The binder, an antibody Fv, covered a patch on a GHKL domain protein from Leptospira where a helix rich in charged residues lay beside loops and strands bearing aromatic and basic side chains. The structures and outcomes described here were all computed, and none was measured.

Target sequence: MEFDRLYRQYDYLKKLKSVLYYQGAVTHEVLGNLTEILKDRITNQKGKNKILNVFIEMVQNVSHYSLEKEGDYGVGLIIVKEKNHILKLSTANLLSEETASTLEKKLDHFLSLSEAEVKELYLQKIKGERPKSSKGAGLGFLEILRKSDFPFRSSFEKTPNGNFFFTLTVFFRLG

Starting design: VH: QVQLQQSGAELVKPGASVKLSCKASGYDFTSYMMNWVRQRPEQGLEWIGWIYPEYNKIQYNEKFKGKATLTTDTSSSTAYMQLSRLTSEDSAVYFCARTSSNFILEYWGQGTLVTVSA VL: DIVMTQSPATLSVTPGDRVSLSCRASQSYFLWLHWYQQKSHESPRLLIKYESQLMSGIPSRFSGSGSGSDFTLSINSVEPEDVGVYYCQNANRQQRTFGAGTKLELK

Predicted starting complex, target first:
């Protein structure tokens, strides 16, 4: 029984051919280690700094906003896959219903913007939003949208407990 | 509970205009895009455009520019679509549909039949 | 502009059949693809988002698959209530295009 379950998991992960797969608390050390793994896999890629910056932002969102915590650090899922010259960066974490609703409205707004409007809104937020103690999730998502090659994909799935499973996926064309 | 209630059927003559309504309830009306979709008899679905009330932003399918005009009344949580210079080709059912995340049309009104007859 | 091509146009089935409905996109790179069901005299209903994510309340006999430019909606064991038209949709920032639909009917 335990063997069958582990073998199915192994076989499934093997077929994914993922660059990396992590589930757990996202500490500063974990972020650093995952970033280095990705960096090593894209060392020769044009635009690697853009990819790394978006990855760091996505993973930091898990640590900061996950409903699940271990100490001060959010718990979530981080997956990186490459197929057909497309790099797919995915994160997932739980959110409360209230946070999920707020985030959904904000993401809908950002996705309605043209590239020029995204740039303009980002610049306005940099000028008006002077930092330290509160860094809005909105600025991070604008940065992701500004730097990714394709619109990001998100989903909000209600769990049996009434919470929401939030997923975020960003795509880059590798050249 | 999200609900979209559309206005009743319209029978109109060629050359006239008609204004269709879609009254929303169960959510914050201004926070989401409202889409309009046409379905002519025995035909598929055609996206007409969307309006985003909070930001006063509209996008039209090029095919419908000049034919459709989208507006909202936020005090009544109602979206409107005016169809101009009607011809028999405009005879169709017109749906409103609210976007959920990532441009997904999750919530639909019941549709309004417009019949253009000489 | 991306054109969505659905086939077959009509599919006649017997309850219990396993069926597959095809949707092809005119471009070969990754798309945001959704599936809708429209029963006679009803509004469309969202069945599947993002190629394969089944909406809450939709029977598990429905599934979606595919990537790139080729996508499939499958019904494991068709029931009489599944009669209707099925549309695929590409939806992104610039484009919201539907396929012409596949009509599912009983023999």

Numbering runs sequentially along each chain. Binder residues carry HC (heavy chain) or LC (light chain), and all others belong to the target. Each trial was compared with the working design, the best one up to that point.

Following HC p.Ser31Ile, in CDR-H1, the complex was predicted to be less stable. The serine had rested against Lys105, whereas the variant could not be placed reliably. A branched, greasy side chain may have suited that charged spot poorly. The edit was dropped.

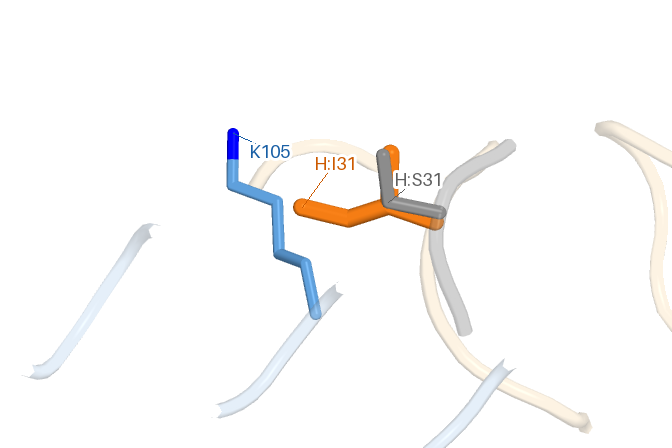
HC p.Ser31Ile beside Lys105, with the old side chain in gray, the new one in orange and target residues in blue. Here and below, any dashes link polar atoms that lie close in one sampled model; the text goes by what most predictions agree on, which may be fewer bonds.

My read on HC p.Lys57Arg with LC p.Gln53Glu was a probable gain in predicted affinity. In CDR-H2, HC Arg57 kept the lysine's salt bridge to Glu117 and added a hydrogen bond to the Ser112 backbone, as arginine's broad, donor-rich tip allows. In CDR-L2, LC Gln53 had only grazed Ser155 and Glu157, and the glutamate found no lasting partner. The arginine looked the likelier cause, but neither edit was tested alone. Both entered the working design.

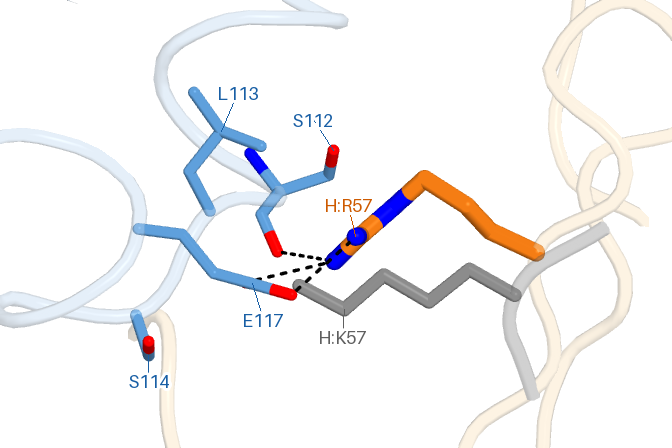
HC p.Lys57Arg with Ser112, Leu113 and Glu117.

Under HC p.Tyr52Ser and LC p.Phe30Asp, the modelled interface became neither stronger nor weaker. HC Tyr52, in CDR-H2, had lain against His109 and Ser112, and LC Phe30, in CDR-L1, against Phe150 and Phe171. Neither replacement held a contact. New interactions elsewhere, including a salt bridge from HC Glu54 to Lys105, may have compensated. Neither edit was kept.

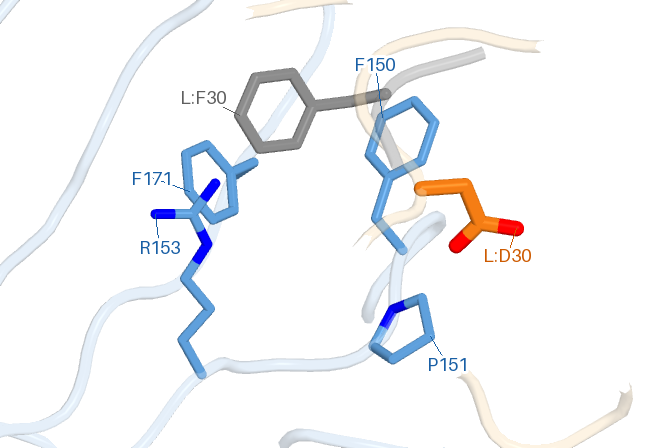
LC p.Phe30Asp with Phe150, Pro151, Arg153 and Phe171.

The computed verdict on HC p.Tyr55Phe with LC p.Leu31Arg was reduced binding. HC Tyr55, in CDR-H2, had leaned on His109, while LC Leu31, in CDR-L1, had brushed Arg153. The variant's position on the target was uncertain. Either the missing hydroxyl or a positive charge near Arg153 could have been responsible, and both edits were discarded.

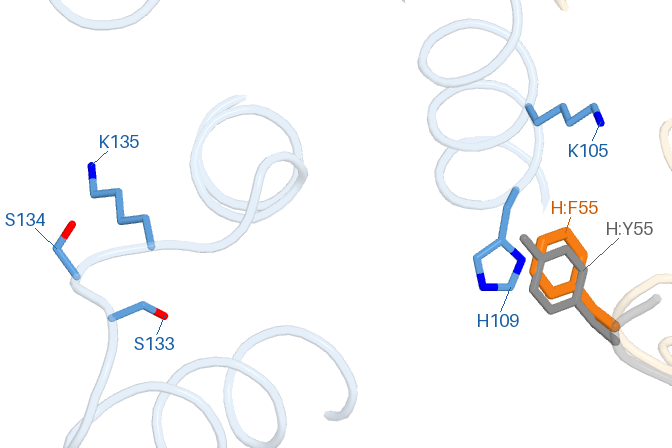
HC p.Tyr55Phe with Lys105 and His109.

On the matter of LC p.Asn92Leu, in CDR-L3, predicted binding improved. The asparagine had made no steady contact, but leucine settled against Pro151, whose nonpolar ring is a natural partner for it. Nearby, LC Arg93 gained a salt bridge to Glu115, and LC Leu31 met Phe171 as LC Phe30 left it. The edit was carried forward.

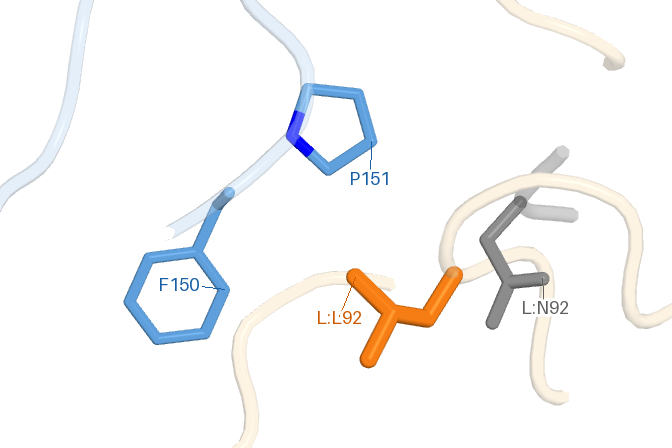
LC p.Asn92Leu with Phe150 and Pro151.

The binder bearing HC p.Asp28Val, in CDR-H1, was expected to stick about as well as the working design. Valine gave up the aspartate's salt bridge to Lys105 and made no steady contact of its own. That bridge was evidently worth little, perhaps because water competed for the charges. The aspartate stayed.

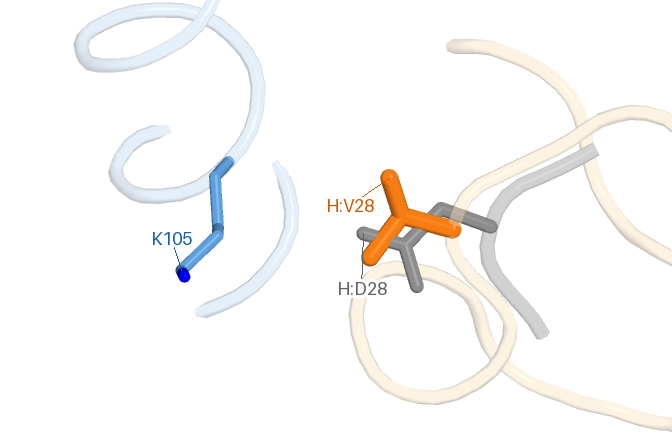
HC p.Asp28Val with Lys105.

Following HC p.Tyr32Arg and LC p.Leu31Glu, the modelled complex was more stable. In CDR-H1, the tyrosine had scarcely reached Glu104 and Asp108, whereas arginine formed salt bridges with both. LC Leu31 had touched Phe150 and Phe171 and bonded to Arg153 through its backbone; glutamate instead paired with Lys88 and Arg153. Each edit put an opposite charge beside a charged cluster, a plausible source of the gain, though their shares could not be separated. Both were adopted.

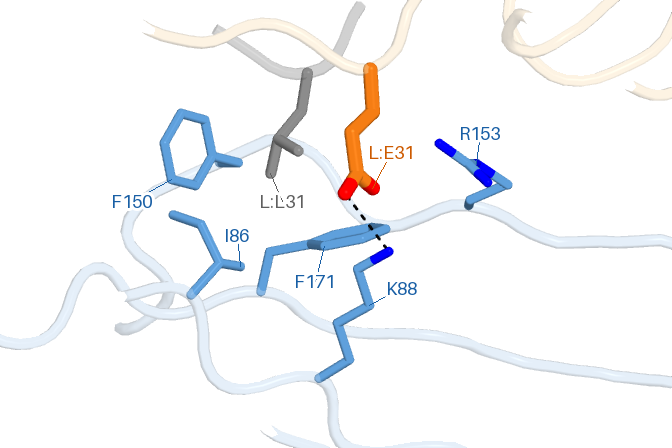
LC p.Leu31Glu with Lys88, Phe150, Arg153 and Phe171.

My read on HC p.Asn102Gly with LC p.Trp32Phe was a likely loss in computed affinity. HC Asn102, in CDR-H3, had packed against Arg153 and hydrogen-bonded to both the side chain and backbone of Ser154, while its own backbone bonded to Asp108. Glycine retained only a faint touch on Asp108. In CDR-L1, LC Phe32 kept the tryptophan's contacts with Phe150 and Phe171 and added Pro151 and Arg153. This trial alone could not assign the loss, and the pair was set aside.

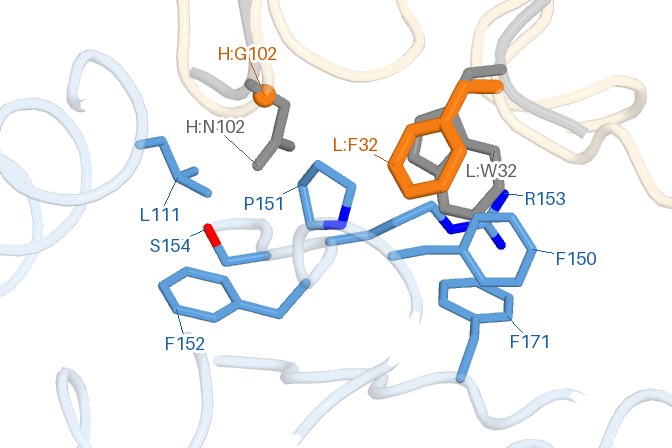
LC p.Trp32Phe and HC p.Asn102Gly with Phe150, Arg153, Ser154 and Phe171.

Under HC p.Tyr55His and HC p.Asn102Arg, the predicted interface became far weaker. The original residues had engaged His109 and the area around Ser154, respectively, but the variant yielded no trustworthy binding arrangement. A long, positive side chain beside Arg153 might have been crowded or repelled, although the histidine could also have contributed. Neither was retained.

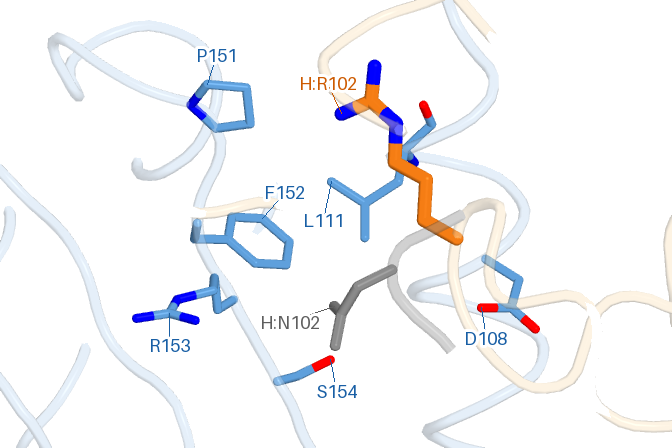
HC p.Asn102Arg with Asp108, Leu111, Arg153 and Ser154.

The verdict on HC p.Tyr55Thr with HC p.Arg57His was sharply reduced binding in the prediction. The edits removed the ring that had met His109 and the arginine that had held Ser112 and Glu117, and the variant's placement was unreliable. Threonine offers less surface than tyrosine, and histidine is shorter than arginine and mostly uncharged, so both contacts may have suffered. The working design stood.

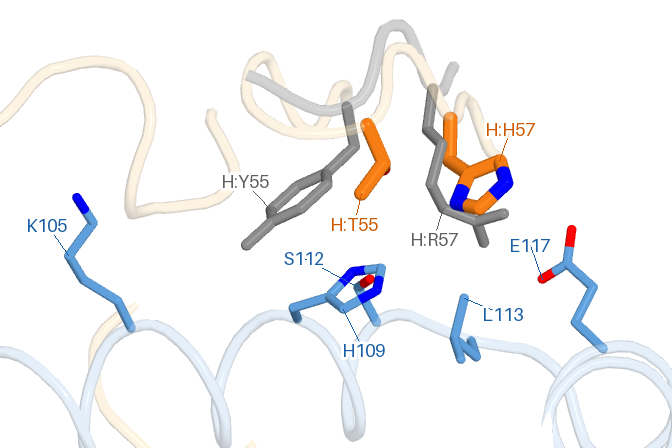
HC p.Arg57His and HC p.Tyr55Thr with His109, Ser112 and Glu117.

On the matter of HC p.Asn102Gly alone, modelled binding suffered. The asparagine's contacts with Asp108, Arg153 and Ser154 vanished, and nothing steady replaced them at that position. Glycine has no side chain to bond with Ser154 and may also have loosened the loop. The asparagine was kept.

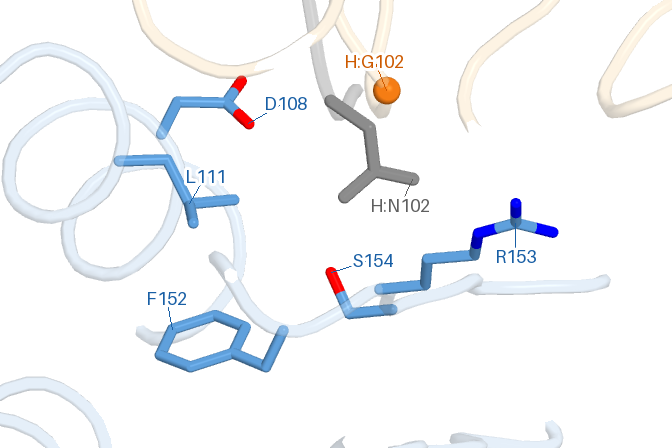
HC p.Asn102Gly with Asp108, Arg153 and Ser154.

The binder bearing HC p.Tyr52Trp and HC p.Asn102Gly was predicted to stick less well than the working design. Tryptophan preserved the tyrosine's contacts with His109 and Ser112 and extended to Asp108, but glycine again forfeited the bonds to Ser154. The larger ring did not make up for a change already unfavorable by itself, and both were left behind.

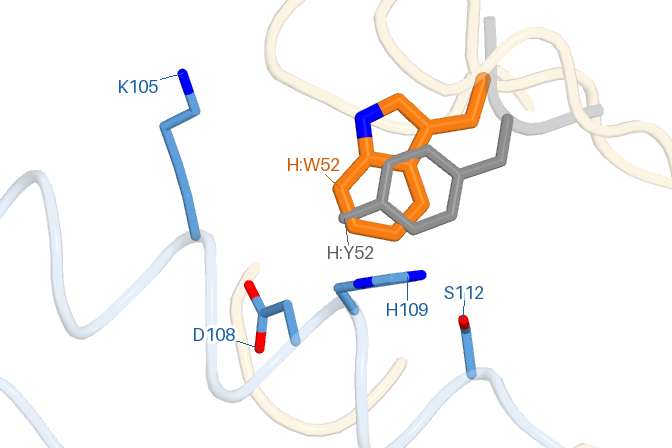
HC p.Tyr52Trp with Asp108, His109 and Ser112.

Following LC p.Trp32Phe alone, the computed complex was less stable. Phenylalanine again added Pro151 and Arg153 to the contacts with Phe150 and Phe171, while LC Arg93 lost its hydrogen bond to the Asp149 backbone. The contacts did not clearly explain the result; tryptophan's broader ring may simply have filled the site better. It remained in place.

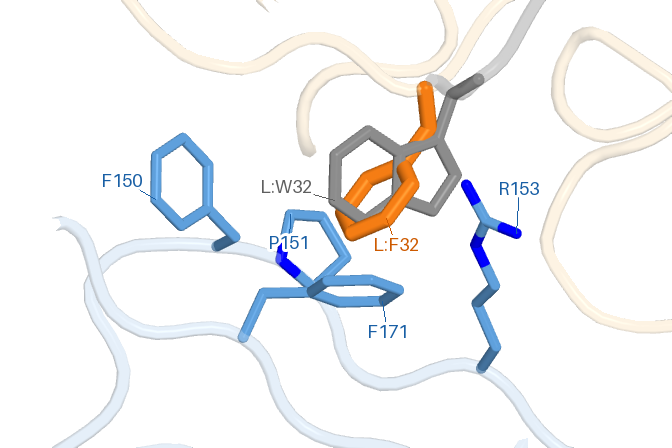
LC p.Trp32Phe with Phe150, Pro151, Arg153 and Phe171.

My read on HC p.Phe103Leu, in CDR-H3, was a large gain in predicted affinity. Phenylalanine had sat against Leu111 and Ser112; leucine kept both and also reached Asp108, while LC Trp32 regained Pro151. These modest changes hardly accounted for so large an effect, but a smaller, more flexible side chain may have nestled closer to the helix. The edit joined the working design.

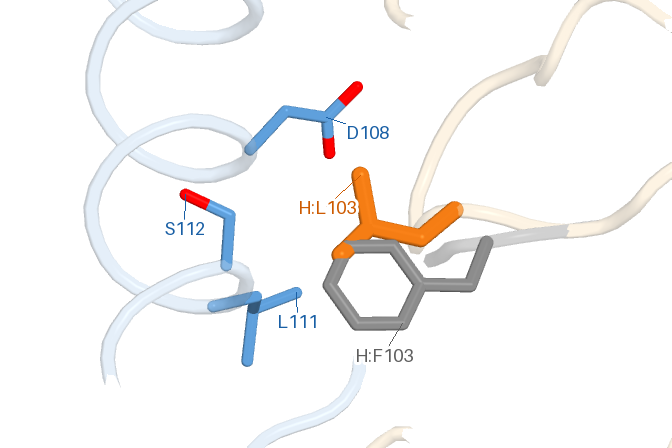
HC p.Phe103Leu with Asp108, Leu111 and Ser112.

Under HC p.Asn102Tyr, the interface was expected to become much weaker. Tyrosine touched only Pro151, abandoning the asparagine's contacts with Asp108, Leu111, Arg153 and Ser154. Neighboring HC Leu103 also lost Asp108 and Leu111, suggesting that the bulky ring had displaced the loop. The edit was rejected.

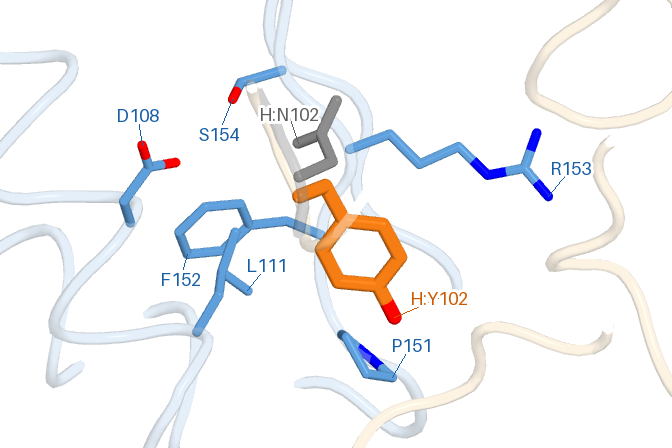
HC p.Asn102Tyr with Leu111, Pro151, Arg153 and Ser154.

The best design overall combined HC p.Tyr32Arg, HC p.Lys57Arg and HC p.Phe103Leu with LC p.Leu31Glu, LC p.Gln53Glu and LC p.Asn92Leu. It was predicted to bind far better than the start, with a confidently modelled interface in which LC Glu53 now paired with Arg153.

Final design: VH: QVQLQQSGAELVKPGASVKLSCKASGYDFTSRMMNWVRQRPEQGLEWIGWIYPEYNRIQYNEKFKGKATLTTDTSSSTAYMQLSRLTSEDSAVYFCARTSSNLILEYWGQGTLVTVSA VL: DIVMTQSPATLSVTPGDRVSLSCRASQSYFEWLHWYQQKSHESPRLLIKYESELMSGIPSRFSGSGSGSDFTLSINSVEPEDVGVYYCQNALRQQRTFGAGTKLELK

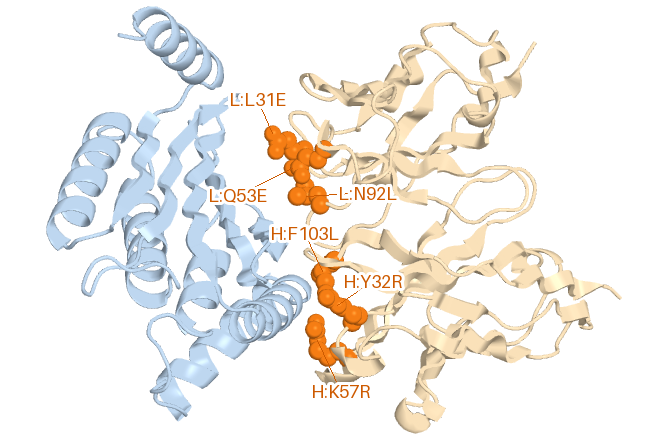
The final complex, with the target in pale blue, the binder in pale orange and side chains differing from the start as orange spheres.

For this target, the predictions favored a compact polar side chain at HC Asn102 to bond with Ser154, beside an aliphatic HC Leu103 against Leu111 and the helix. Near Phe150, Pro151 and Phe171, they favored the large ring of LC Trp32 and a nonpolar LC Leu92. Around this core they favored matched charges, though these were introduced only in paired edits: HC Arg32 for Glu104 and Asp108, HC Arg57 for Glu117, and LC Glu31 and LC Glu53 for the basic patch around Arg153. HC Tyr55 against His109 seemed worth preserving, although it was never changed alone, while the salt bridge from HC Asp28 appeared dispensable. The predictions argued against removing or greatly enlarging the side chain of HC Asn102, shrinking LC Trp32, putting isoleucine in place of HC Ser31 and, more tentatively, bringing positive charge close to Arg153.